Designing a Minibinder Against an ECF Sigma Factor

How does a small protein hold on to a helical surface where greasy side chains lie among charged and polar ones? Covering leucine and phenylalanine is favorable, but covering glutamate or glutamine strips away water, and the lost hydrogen bonds need replacing. Our target, an ECF-subfamily RNA polymerase sigma-70 factor from Acidobacteriota, poses this problem.

Target: MCDELKVIERVLNGDVDAFGILVKRYEKQIVNYIYRMIGDYQDALELSQEVFLKAYLALKSYKSEYSFSTWLYKIAKNRTIDFVRKRKLNTVSIEGQGNEDSLKPQYEDSGLKPDEVFEKKRRANLVEKAVKQLPFEYREVIIMYHIDGLKYEEISEILDLPIGTVKNRIFRARKLLKEILEGEI

Starting binder: MKLSFKERVIKAFMIILRYMKGYNSPRAKKIREAIKEYLEEAIENGDDNEEAFKNFLKESLKQ

A model of the two together, with the target as the first chain:
């Protein structure tokens, strides 16, 4: 039996403390998704707070035909689109403005010491950088499918796209990611 | 003792901030201030419209 539906019912009946169970369960997942999409950790934290507040306000609209996490990703995806759209309007550059003033230091250090741990971290950093170079629509499906482990059906629901479109976009996104990694290593 | 809708929203937001390490972020402060301002205005006008408050929050979160 899914305890999550019982938690949701408690919240809808006025037990606000029960909402903390949902926040604790999903906050890292949502923050990491948004961070990978927008590249700024402080902004990702703030947007995630808004996602959970929106989820609380819209909780009556949640339908158990799909998981709460899928529904929450839908809210996160929409908020991320709105943020990126607004950020675009506030800058004069459409592209080539890759200035990412992250509060989080870049993990990149030329002349890294010989070490399997350092080499593994260097490769992970290169992949993360390459993912950030993907066009938005390719980036989101790579993160959802390969990093967050969502199924095609879940991604189809989150993005409101036919499953065939999702599969094709993942295929194309994976191909472009490979080209970026090969050309930039 | 049951909390009003507005009190529940405030409490939910404080719970979110507790788990997410953003309690005093500029955005969290802005949201708290907007809620406070709305509530003060609603009290002065004798307004207890739950739907209006919900729409106010929805618009505030778009930014």

The binder has 63 residues in three helices and begins without a reliable docking position. Every structure and binding outcome here is a computer prediction, not a measurement. Each mutant is built on the current lead, initially the starting binder, and compared with it.

What happens with L57Y/L61Y/K62R, all in the binder's third helix? Result: the substitutions are predicted to be neutral, so the lead stays. Even with two new aromatic rings, the binder finds no definite position on the target.

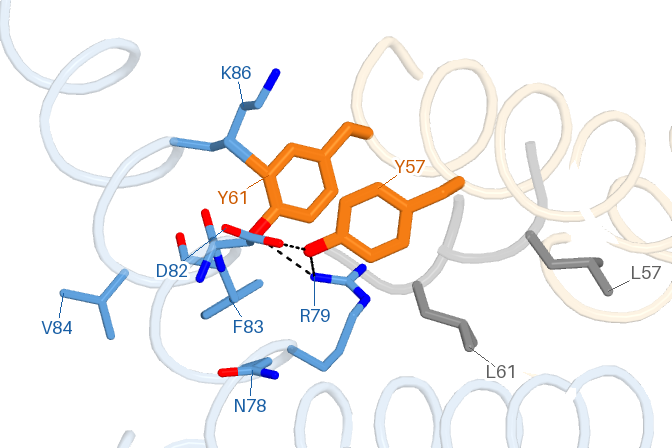
L57Y and L61Y near target R79, F83 and K86, with the old binder laid onto the new pose; old side chains are gray, new ones orange and target residues blue. Throughout, dashed lines are the polar contacts of just the one model drawn; some don't hold up in repeat predictions, and the text doesn't count them.

What about two tyrosines in the first helix, R8Y/F13Y? Result: this mutant is expected to be a weaker binder. It removes a charge and adds a hydroxyl to an existing ring, but docking is too uncertain to explain the decline.

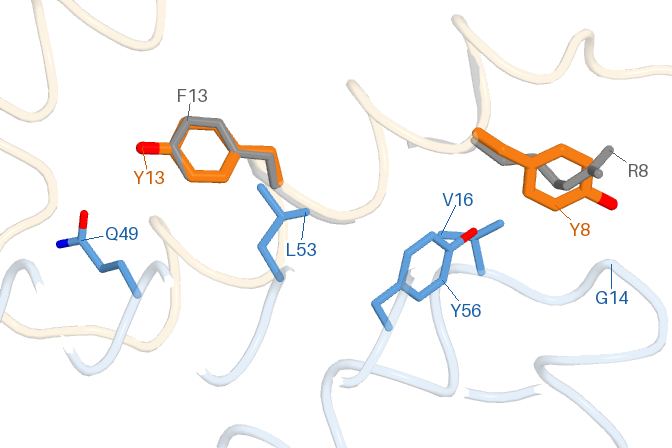
R8Y and F13Y near target V16, L53 and Y56.

How does R8F/G22Q/L57M fare, touching the first helix, the following loop and the third helix? Result: it is predicted to bind more weakly. Replacing glycine restricts the loop backbone, although there are no trustworthy contacts to tell us whether that matters.

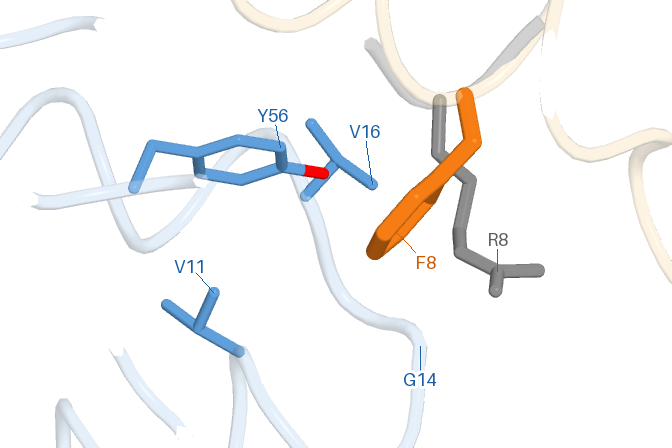
R8F near target V11, V16 and Y56.

Suppose we make I15Y/L17K in the first helix and L61I in the third? Result: the combination is predicted to be harmful. Putting lysine in place of leucine could disturb hydrophobic packing, but the placement remains unresolved.

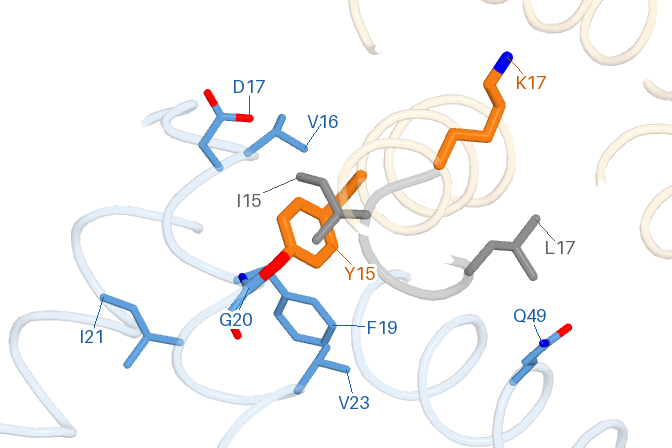
I15Y and L17K near target D17, F19 and Q49.

And if two first-helix charges become hydrophobic, as in R8W/K11M? Result: the mutant is less likely to bind, by the model. Extra greasy surface yields no settled pose, and we still have the starting binder.

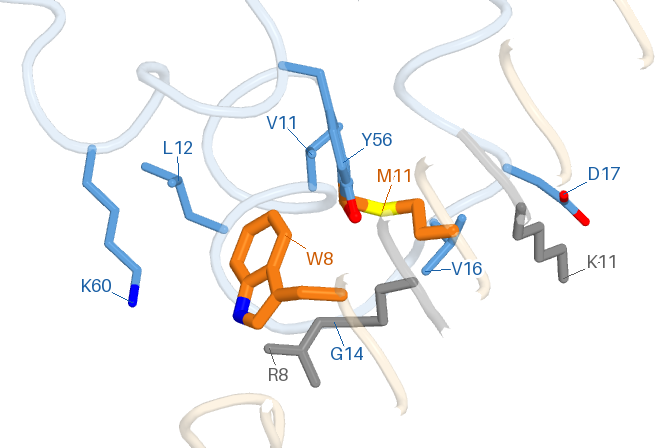
R8W and K11M near target V16, D17 and Y56.

What do A28S/R32N in the second helix and L61Y in the third do together? Result: this is expected to be a far stronger binder, and it becomes the current lead. A defined pose appears. Binder Y61 rests against target E50, binder N32 grazes target Q49, and binder S28 makes no consistent contact. Tyrosine may suit this polar patch because it offers both a flat face and a hydroxyl. Yet L61Y was also in the first mutant, which gained nothing, so its neighbors evidently matter.

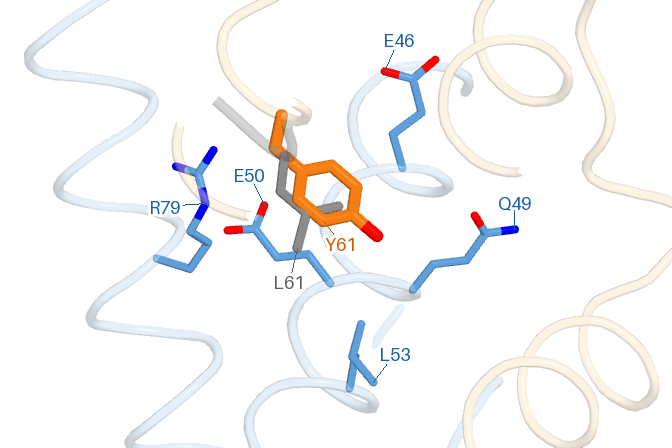
L61Y near target E46, Q49 and E50, with the old binder laid onto the new pose.

Now shrink three rings, two in the first helix and one in the third: what does F13M/Y19T/Y61G do? Result: it is predicted to bind much more weakly. Binder position 13 loses target L53. T19 retains target V23 and K24 but misses G20, while G61 gives up target E50 and only brushes R79. Binder M20 picks up target V23, but the rings probably supplied surface that their replacements cannot.

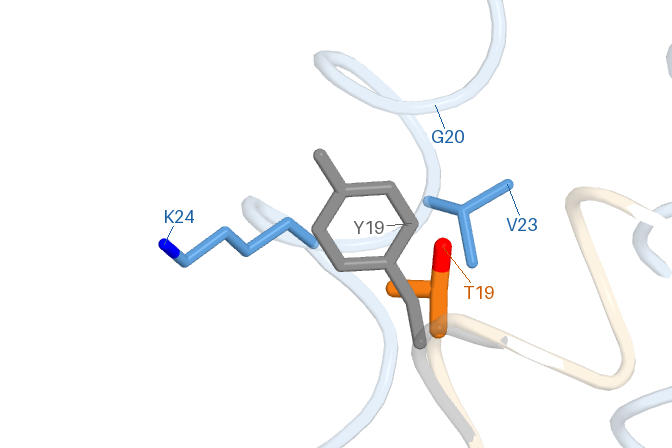
Y19T near target G20, V23 and K24.

What of Y23L in the loop, with K62S at the end of the third helix? Result: the pair is predicted to be beneficial and is carried forward. Where binder Y23 only skimmed target L45 and Q49, leucine settles against both and against E46, suggesting a better fit in shape. Binder K62 lay close to target K86, a like charge, whereas S62 forms a backbone hydrogen bond with it. Binder K54 also gains target L57, although the salt bridge from binder R27 to target D43 disappears. Either substitution could account for the gain.

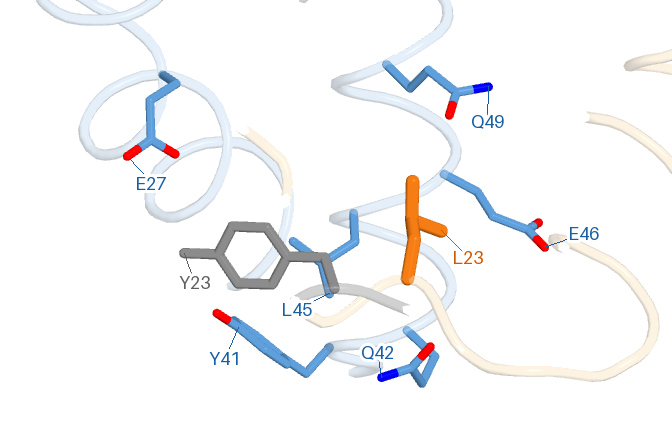
Y23L near target L45, E46 and Q49.

How does the binder respond to M20K/L23Q in the loop and F53W in the third helix? Result: the mutant is far less likely to bind, by the model, and the defined pose is gone. In the lead, binder M20 lies against target S48 and F52, L23 against target L45, E46 and Q49, and F53 against target L57. Polar groups may be costly to bury under the loop, and tryptophan may be too large at 53.

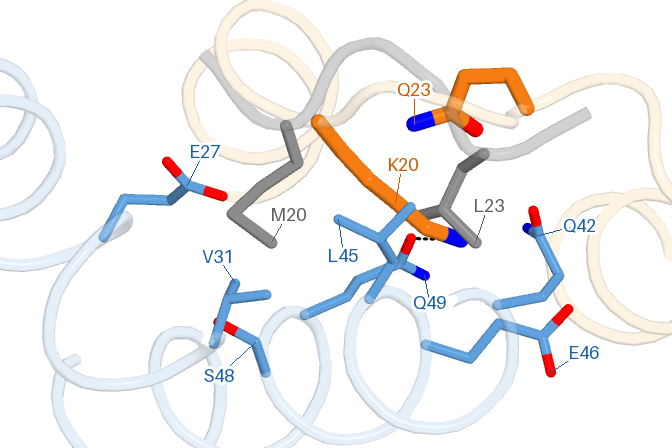
M20K and L23Q near target L45, S48 and Q49.

What follows from A12F/S25T/N32K, in the first helix, loop and second helix? Result: the set is predicted to be highly deleterious, and docking again becomes uncertain. The lead's A12 sits against target Y56, where phenylalanine may lack room. Its N32 by now hydrogen-bonds to target Q49, a pairing that the longer lysine might not reproduce. Binder S25 had only glancing contact with target Q42 and E46.

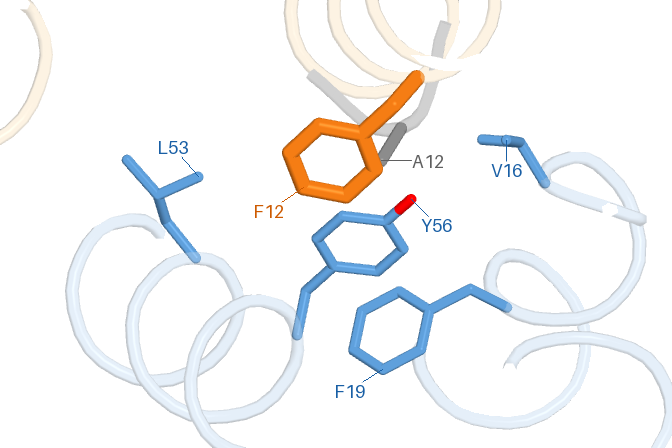
A12F near target V16, F19 and Y56.

Consider K11A/A12D in the first helix and Q63R at the tail: what would you expect? Result: this is expected to be a much weaker binder. A11 loses the lysine's packing on target V16 and its salt bridge to D17, and R63 loses a faint contact with target K86. Binder D12 does hydrogen-bond to target Y56, but the pose shifts. Binder I16 trades target Q49 for V16 and Y56, Y19 bonds to target D17, and R8 and I15 each lose a contact. The new bonds apparently do not repay the disruption.

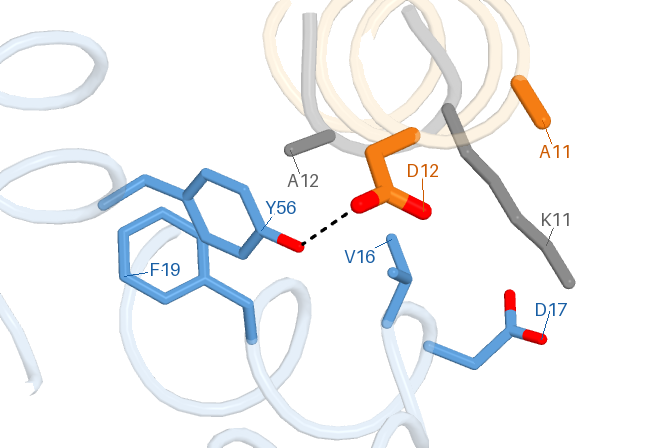
K11A and A12D near target V16, D17 and Y56.

Where does N32A/L57A/S62Y, in the second and third helices, take us? Result: it is predicted to be very harmful. Binder position 32 loses its hydrogen bond to target Q49, position 57 its packing on target L53, and position 62 its backbone bond to target K86. Binder L23 also leaves target E46, while M20 reaches E27. With so much lost together, no single substitution can be blamed.

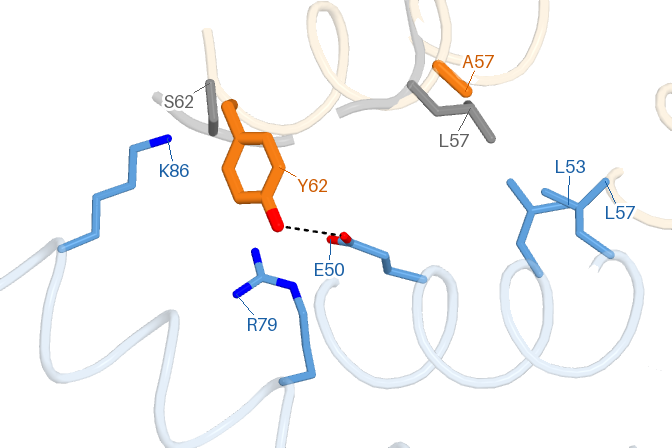
L57A and S62Y near target L53, L57 and K86.

How about R8M in the first helix with S25G in the loop? Result: the mutant is predicted to bind more weakly. Methionine touches target V16 just as arginine did. G25 still brushes target Q42 but not E46, which binder L23 also loses and R27 gains. Glycine may loosen the loop, though these small changes explain little.

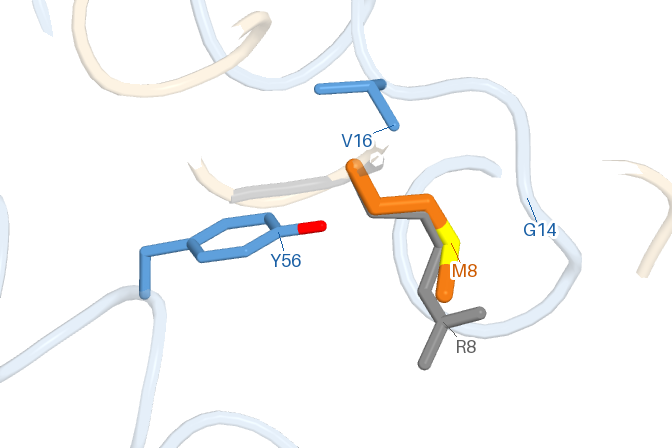
R8M near target G14, V16 and Y56.

What does K11I/Y19E do along the first helix? Result: it is expected to be a weaker binder. Isoleucine keeps target V16 but cannot pair with D17, which suggests, as with alanine, that the lysine's charge is useful. E19 touches only target V23, where tyrosine also covered G20 and K24. Binder R27 regains its bridge to target D43, while K54 loses target L57.

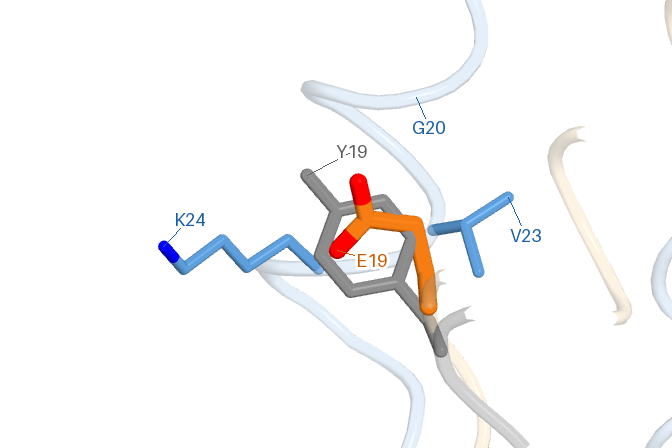
Y19E near target G20, V23 and K24.

And two smaller side chains early in the first helix, K6S/V9A? Result: this mutant is predicted to bind more tightly and becomes the current lead. Binder position 6 has no lasting target contact either way, and A9 exchanges valine's packing on target L57 for a light touch on Y56. Farther away, binder N24 and S25 gain backbone hydrogen bonds to target Q42. The binder may seat slightly differently, but the local contacts do not explain the gain.

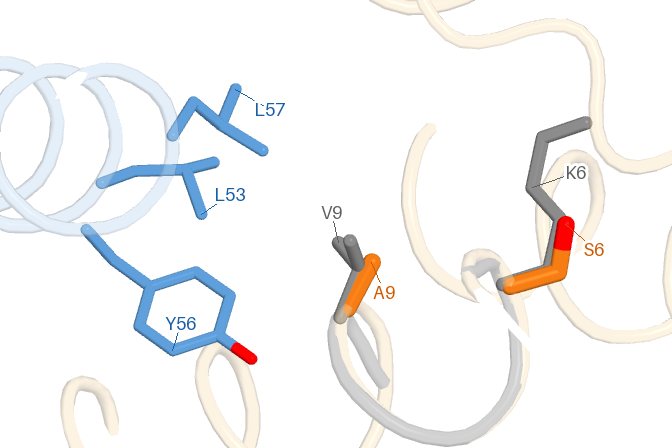
K6S and V9A near target L53, Y56 and L57.

That lead is the best design overall. It carries K6S/V9A/Y23L/A28S/R32N/L61Y/K62S, has a confidently modelled interface, and is predicted to bind far more tightly than the start.

Final binder: MKLSFSERAIKAFMIILRYMKGLNSPRSKKINEAIKEYLEEAIENGDDNEEAFKNFLKESYSQ

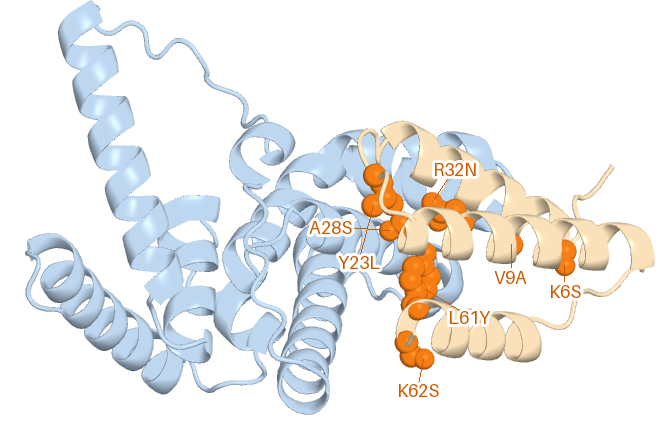
The final complex, with the target pale blue, the binder pale orange and side chains that differ from the start as orange spheres.

So what does this target want? The predictions favor a hydrophobic center: binder F5, F13, I16, F53 and L57 cover target F19, F52, L53 and L57, with a small A12 against target Y56 and loop residues M20 and L23 on target F52 and L45. Around it they favor matched polar partners. Binder K11 pairs with target D17, R27 and S28 with target E46, and N32 with target Q49, while the loop bonds to target Q42 and the S62 backbone bond reaches target K86. Tyrosines suit the margins, with binder Y19 on target V23 and K24, and Y61 lying across target E46 and E50 and bonding to Q49.

Because the substitutions came in groups, the warnings are inferences. The predictions argue against bulk or charge at binder position 12, polar side chains at 20 and 23, removing the charge at 11 or the amide at 32, and shrinking the side chains at 13, 19, 57 and 61.